The target is the endoribonuclease YoeB from Bacilli.

Target sequence: MSVWKVRAHRVIRKEHIPLLEKAGLKKDFDEIVEALKENPFANIRRQEKLSPKSRGLYSMRINNKHRVVYSINKKDKEVTIFAAWSHYEKNMPKS

Starting minibinder sequence: QEEDLSEEERLLRRIERRIDVYLYEEGLDGMSPEFLRKVQRRIAEKVREEVSEELARRLLRDPELAKRFYRHLFHEALMEAEAEDGGFELLQ

The predicted pose of the binder on its target:
Amino acid sequence: MSVWKVRAHRVIRKEHIPLLEKAGLKKDFDEIVEALKENPFANIRRQEKLSPKSRGLYSMRINNKHRVVYSINKKDKEVTIFAAWSHYEKNMPKS
Amino acid sequence: QEEDLSEEERLLRRIERRIDVYLYEEGLDGMSPEFLRKVQRRIAEKVREEVSEELARRLLRDPELAKRFYRHLFHEALMEAEAEDGGFELLQ
């Protein structure tokens, strides 16, 4: 009965989920979200620590291109998703 | 315009640009444009508060040290921006 809250920026719902649906990847995204609700420390879908500290950022692969980037707040039992769609354009930021 | 800047200011701006490239190359810039701008603003603040001219030179010449440092700044800036942003919602 230990269920984690999973929060995400509204861009995930408004922009990334439609893109994932068009790409046929919504099921993979949903599986990640359900896994995060149950146990955000599960080592699935090539979970990676994106920070040298264990309390930092993590990712799970949706496929070879896209990943869910999230943080874990153990104190509040909360997962925060920051991104679920990777840019494919090769243009670098212009200064 | 760059000629009017101090050497320290030029180094810090170069570090800021390297961090933007780092985020792009690592695929860490996929969040909303509005939220990413908040994160980048906080990174710039942290660079100016924490990066001395000496550290900037080390970061520019040591790619592995730079990668760890940029990741650290990004993580801190991201957490702080998230704590202050009202755009996060519970997923069903």

Every structure and binding outcome here is computed rather than measured.

## Trial 1: Position 79

Problem: Would Met79Leu make a stronger or weaker candidate than the starting binder, our first baseline?

Solution: Neither; predicted binding is about equal, so the baseline stays. Methionine, in binder helix 4, rests against target Ser71 and Phe82, whereas leucine meets target Arg55. New contacts from binder His75 and Phe88 may offset the loss.

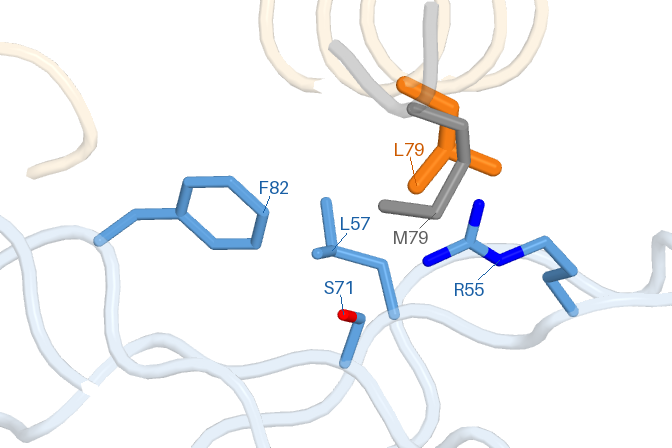
Met79Leu (old side chain gray, new orange) with target Arg55, Ser71 and Phe82 (blue). In every panel, a dashed line is a polar contact in that particular model; the discussion ignores those that don't recur across predictions.

## Trial 2: Positions 26, 35, 88 and 90

Problem: Does Glu26Gln + Phe35Tyr + Phe88Ile + Leu90Trp gain or lose affinity?

Solution: It loses much of its predicted affinity and is dropped. In the baseline, both phenylalanines lie against target His9 and Phe82, Glu26 hydrogen-bonds to target Arg67, and Leu90 meets target Lys5. The variant cannot be placed reliably, and no single swap can be blamed.

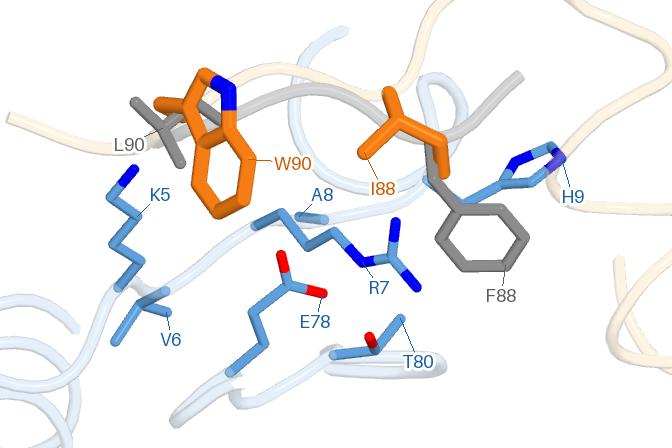
Phe88Ile + Leu90Trp with target Lys5, Ala8, His9 and Thr80.

## Trial 3: Position 88

Problem: Should we prioritize Phe88Ile alone?

Solution: No; predicted binding falls. Phe88, on the binder's strand, covers target Ala8, His9, Thr80 and Phe82. Isoleucine gives no dependable complex, perhaps because a compact, branched side chain cannot span that surface as a flat ring does.

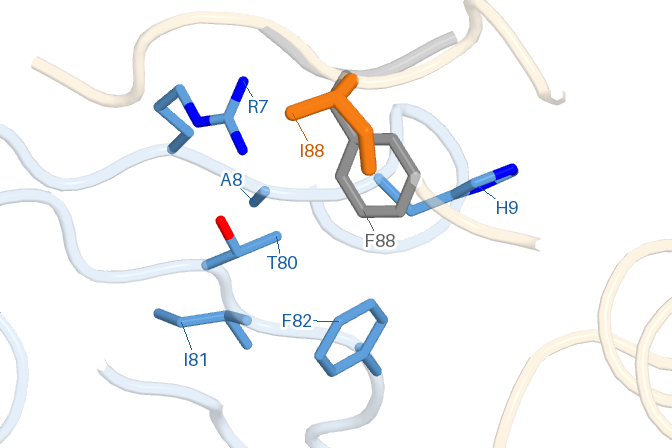
Phe88Ile with target Ala8, His9, Thr80 and Phe82.

## Trial 4: Positions 26, 29, 86 and 88

Problem: Is Glu26Gly + Asp29Gln + Gly86Trp + Phe88Thr bad news for binding?

Solution: Yes, modelled binding suffers badly, and the baseline stands. Binder loop residues Asp29 and Gly86 only graze target His87 and Arg10, respectively. The variant's placement is uncertain. Losing the Phe88 ring probably contributes, and glycine may also loosen binder helix 1.

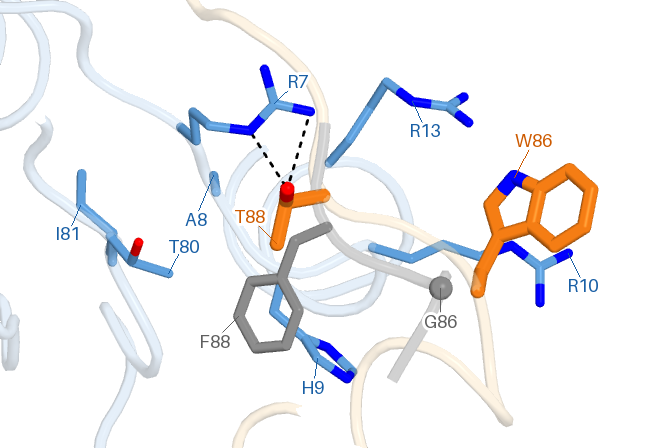
Gly86Trp + Phe88Thr with target Ala8, His9 and Arg10.

## Trial 5: Position 72

Problem: Is His72Asp better than, worse than or the same as the baseline?

Solution: About the same in prediction, so histidine stays. From binder helix 4, it brushes target Lys53, while aspartate sits more closely against that lysine. Opposite charges attract, but the pairing brings no evident benefit here.

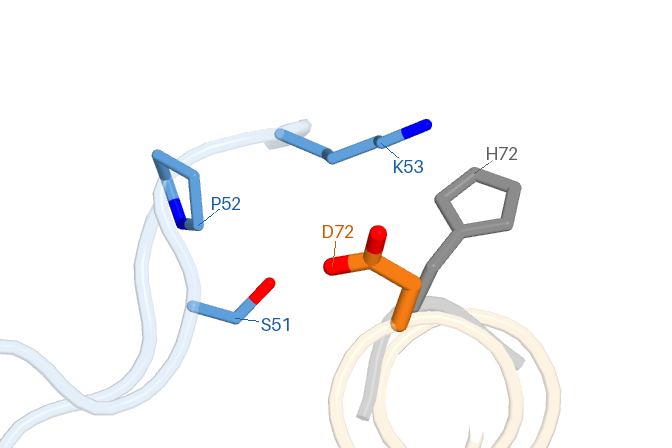
His72Asp with target Ser51, Pro52 and Lys53.

## Trial 6: Positions 28 and 30

Problem: Can Leu28Met + Gly30Val be regarded as beneficial?

Solution: No, it is predicted to be detrimental and is set aside. In this binder loop, Leu28 skims target Leu50, and Gly30 makes a backbone hydrogen bond to target His16. Valine may restrict a bend that glycine allows, but there is no trustworthy structure to check, and the swaps are not separated.

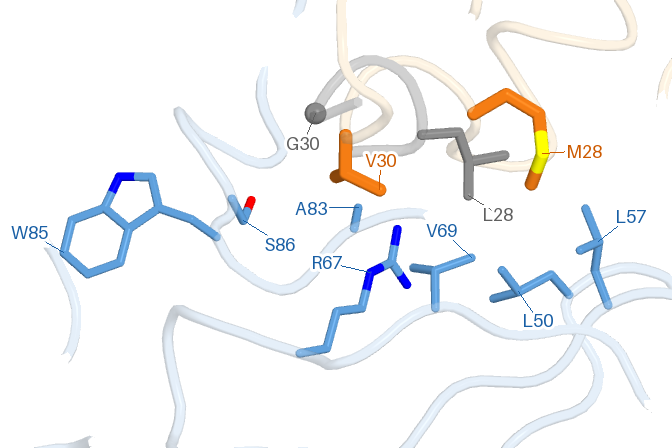
Leu28Met + Gly30Val with target Leu50, Leu57 and Val69.

## Trial 7: Positions 82 and 85

Problem: Would Glu82Phe + Asp85Lys make a stronger or weaker candidate?

Solution: Far weaker, the prediction suggests, so neither swap is kept. Binder Glu82, in helix 4, leans on target Thr80 and Phe82 near the like-charged target Glu78, while binder Asp85 hardly reaches target His9. Any relief of repulsion seems outweighed, though without a reliable complex the cause is unclear.

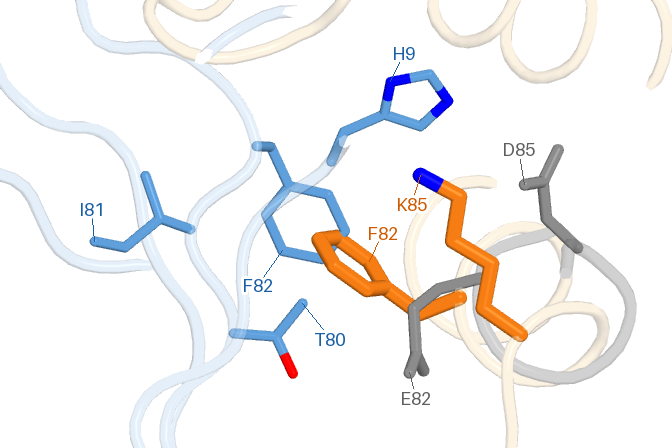
Glu82Phe + Asp85Lys laid onto the earlier design's pose, with target His9, Thr80 and Phe82.

## Trial 8: Position 71

Problem: Does Arg71Lys gain or lose affinity?

Solution: Neither; expected affinity is roughly conserved, and the baseline holds. Arginine, in binder helix 4, lies along target Leu50, Ser51 and Pro52 and hydrogen-bonds to the Leu50 backbone. The shorter lysine keeps only the packing against Leu50, suggesting the other contacts add little.

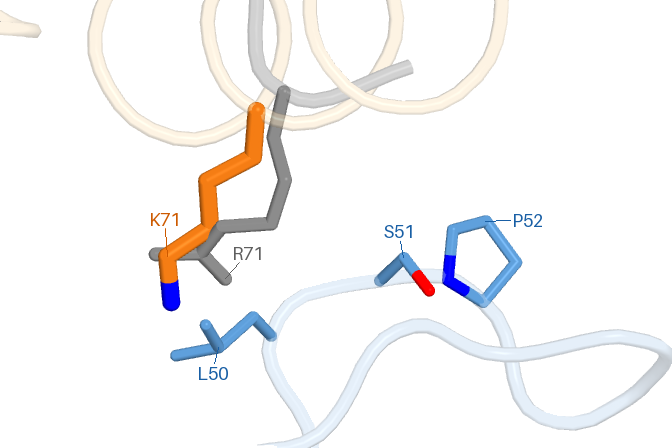
Arg71Lys with target Leu50, Ser51 and Pro52.

## Trial 9: Positions 24, 30, 35 and 88

Problem: Should Tyr24Ile + Gly30Asn + Phe35Pro + Phe88Arg be a priority to make?

Solution: No; computed binding falls steeply, and no convincing complex emerges. Three binder rings disappear, including Tyr24, which rests on target Asn91, Met92 and Pro93. Proline may also disturb binder helix 2, and arginine may suit the Phe88 site poorly.

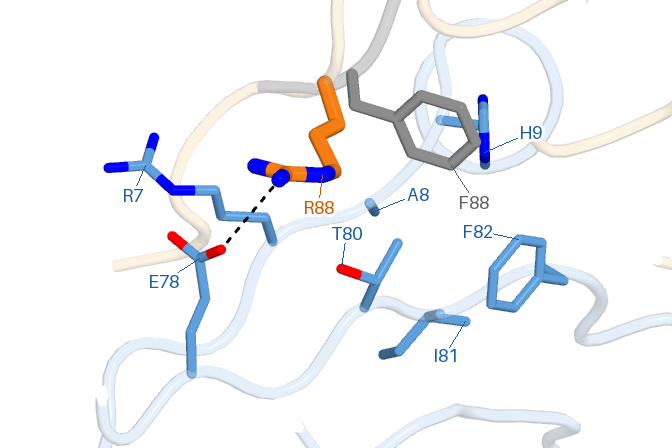
Phe88Arg with target Arg7, Ala8, His9 and Phe82.

## Trial 10: Position 28

Problem: Does Leu28Phe spell trouble for binding?

Solution: No, predicted binding rises greatly, and this becomes the baseline. Where leucine only grazes target Leu50, phenylalanine settles against target Leu50, Val69 and Phe82, plausibly burying more of this hydrophobic patch. Binder Asp29 also gains hydrogen bonds to the backbone of target His87 and Tyr88.

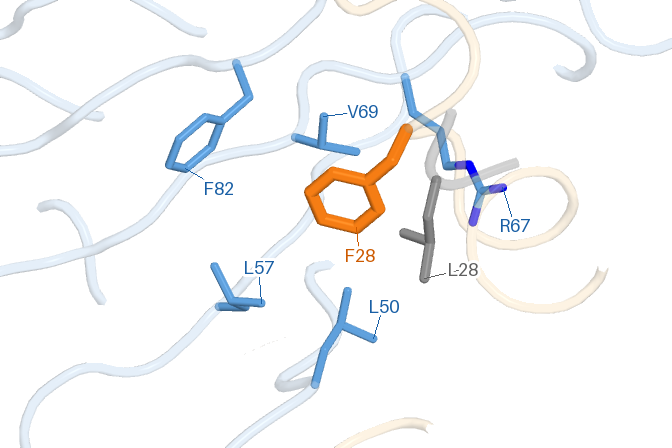
Leu28Phe with target Leu50, Val69 and Phe82.

## Trial 11: Positions 87 and 89

Problem: Is Gly87Asn + Glu89Val better, worse or the same?

Solution: Much worse in prediction, so it is dropped. The backbone hydrogen bonds to target Arg10 and Ala8 survive, and asparagine even adds contacts. However, valine cannot keep glutamate's salt bridge to target Arg13, and binder Gly86 loses its bond to target Arg10. Either swap could be responsible.

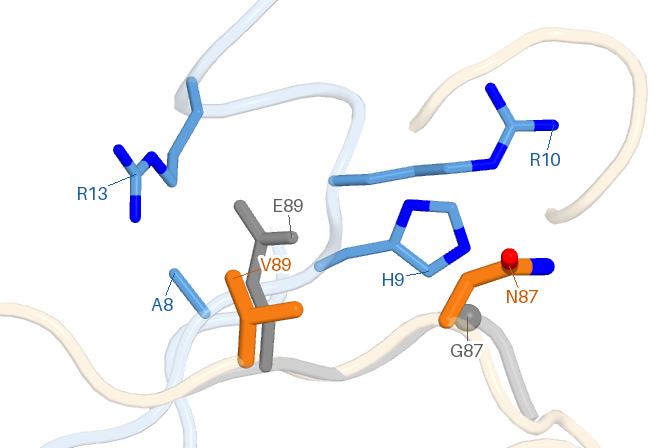
Gly87Asn + Glu89Val with target Ala8, Arg10 and Arg13.

## Trial 12: Positions 28 and 71

Problem: Can Phe28Leu + Arg71Gly be considered helpful for engaging the target?

Solution: Yes, modelled binding improves, giving a new baseline. Both positions now touch the target only lightly, but binder Glu26 picks up target Leu50 and Arg55, and binder Met31 reaches target Leu57.

This design differs from the start only by Arg71Gly, so that swap accounts for its advantage over the start. Removing a long side chain may let other residues settle against the target. Whether Phe28 would help alongside Gly71 is untested.

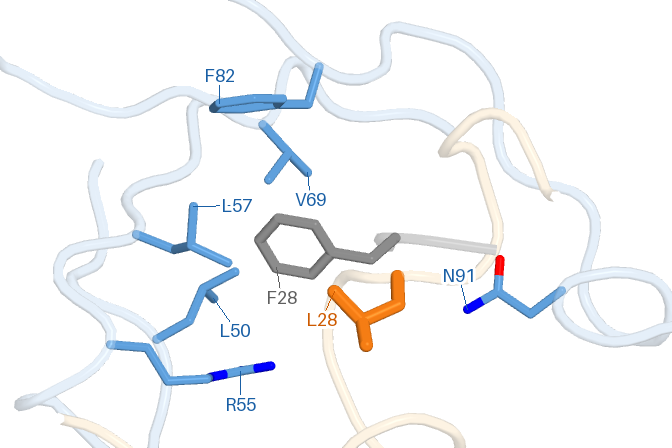
Phe28Leu with target Leu50, Arg55, Leu57 and Val69.

## Trial 13: Positions 35 and 85

Problem: Would Phe35Tyr + Asp85Pro be a stronger or weaker candidate?

Solution: Far weaker by prediction, and the baseline stays. Tyrosine keeps the ring's contacts with target His9 and Phe82, but proline loses the salt bridge that Asp85 now makes with target Arg10. That loss, a stiffer binder loop or the added hydroxyl could each matter.

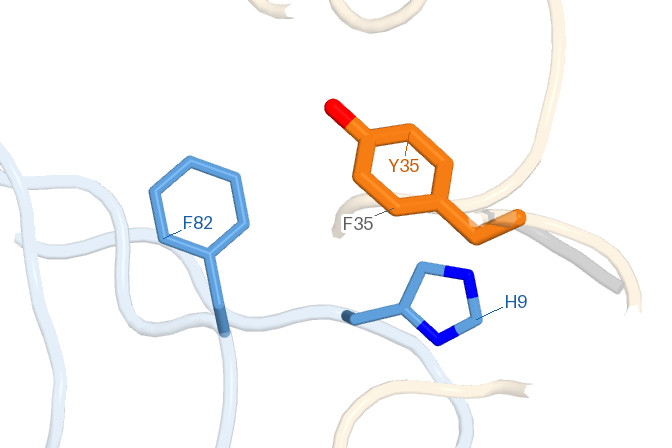
Phe35Tyr with target His9 and Phe82.

## Trial 14: Position 72

Problem: On this baseline, does His72Asp gain or lose affinity?

Solution: Neither; computed affinity holds about level, and the swap is not kept. Histidine's packing against target Ser54 gives way to a backbone hydrogen bond with the same residue, apparently an even trade.

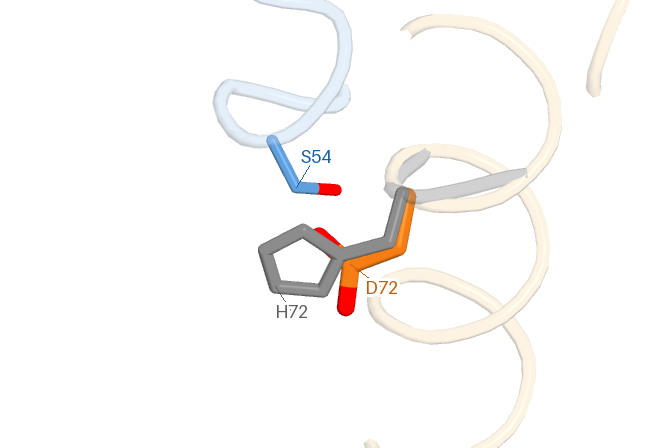
His72Asp with target Ser54.

## Trial 15: Positions 22, 29, 72 and 74

Problem: Should we prioritize Tyr22Phe + Asp29Gly + His72Asp + Phe74Thr?

Solution: Yes; predicted binding rises, and all four swaps enter the baseline. The binder shifts, and its Asp72 nestles against target Ser51 and Lys53, hydrogen-bonding to the backbone of target Lys53 and Ser54. A short carboxylate is well suited to accepting such bonds from a loop.

The other swaps shed contacts. Phe22 loses a faint touch on target Arg55, Gly29 gives up bonds to target His87 and Asn91, and Thr74 largely releases target Arg55 and Leu57. They may permit the shift, since His72Asp alone changes little, but no one swap earns the credit.

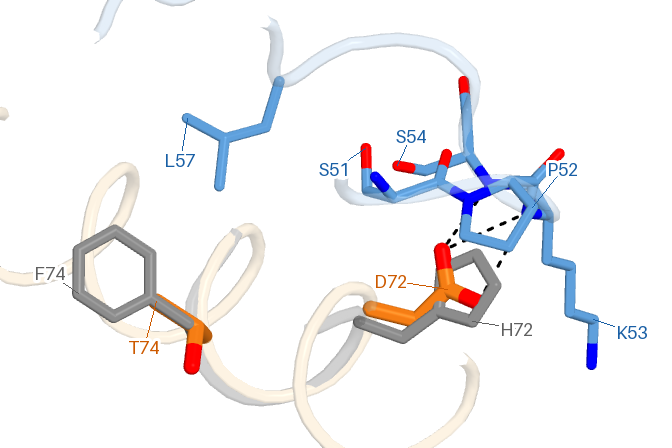
His72Asp + Phe74Thr, with the old binder laid onto the new pose, beside target Ser51, Lys53, Ser54 and Leu57.

## Trial 16: Position 72

Problem: Is Asp72Arg bad news for binding?

Solution: Yes, expected binding suffers greatly, so aspartate stays. Arginine loses the bonds to target Lys53 and Ser54 and finds no lasting contact, while binder His75 also loses its bond to target Ser54. A long, positive side chain probably fits poorly beside backbone amides and a lysine.

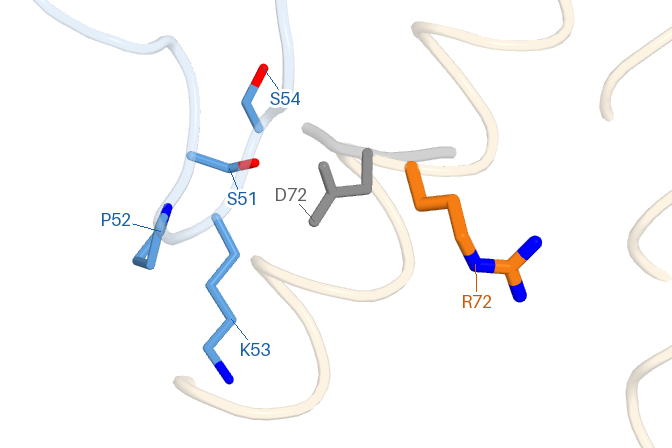
Asp72Arg with target Ser51, Lys53 and Ser54.

## What the target favors

The best design, from trial 15, carries Tyr22Phe + Asp29Gly + Arg71Gly + His72Asp + Phe74Thr. It is predicted to bind far better than the start, with a confidently modelled interface.

Final sequence: QEEDLSEEERLLRRIERRIDVFLYEEGLGGMSPEFLRKVQRRIAEKVREEVSEELARRLLRDPELAKRFYGDLTHEALMEAEAEDGGFELLQ

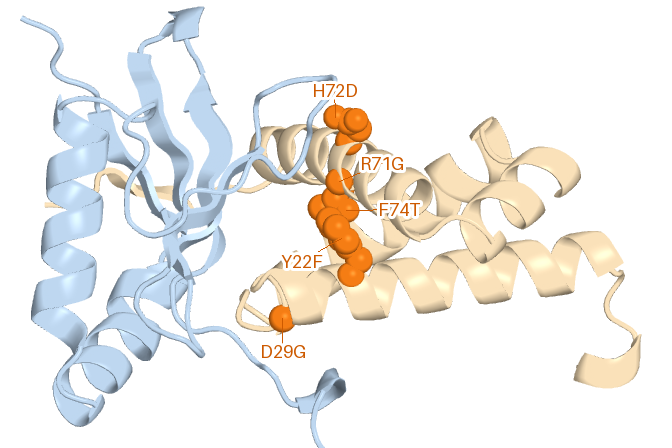
The final complex, with the target pale blue, the binder pale orange and side chains that differ from the start as orange spheres.

The predictions favor a binder whose Gly87, Glu89 and Leu91 pair backbone to backbone with target Arg10, Ala8 and Val6. An aromatic ring at binder position 88 has direct support, and it joins binder Met31, Phe35, Leu78 and Met79 around target Phe82, with leucine tolerated at 79. Phenylalanine at binder position 28 helps when Arg71 is present, though the best design uses leucine.

Around this hydrophobic center, the favored model sets acids against basic residues: binder Glu26, Glu82 and Glu89 meet target Arg67, Arg7 and Arg13. Near the target loop from Leu50 to Ser54, the predictions favor glycine at binder position 71 and, in the shifted pose, aspartate at 72.

They argue against isoleucine at binder position 88 and arginine at 72. Less certainly, because the evidence comes from combined swaps, they also discourage replacing binder Gly30, Phe35 or Gly87, or removing the acids at 82, 85 and 89.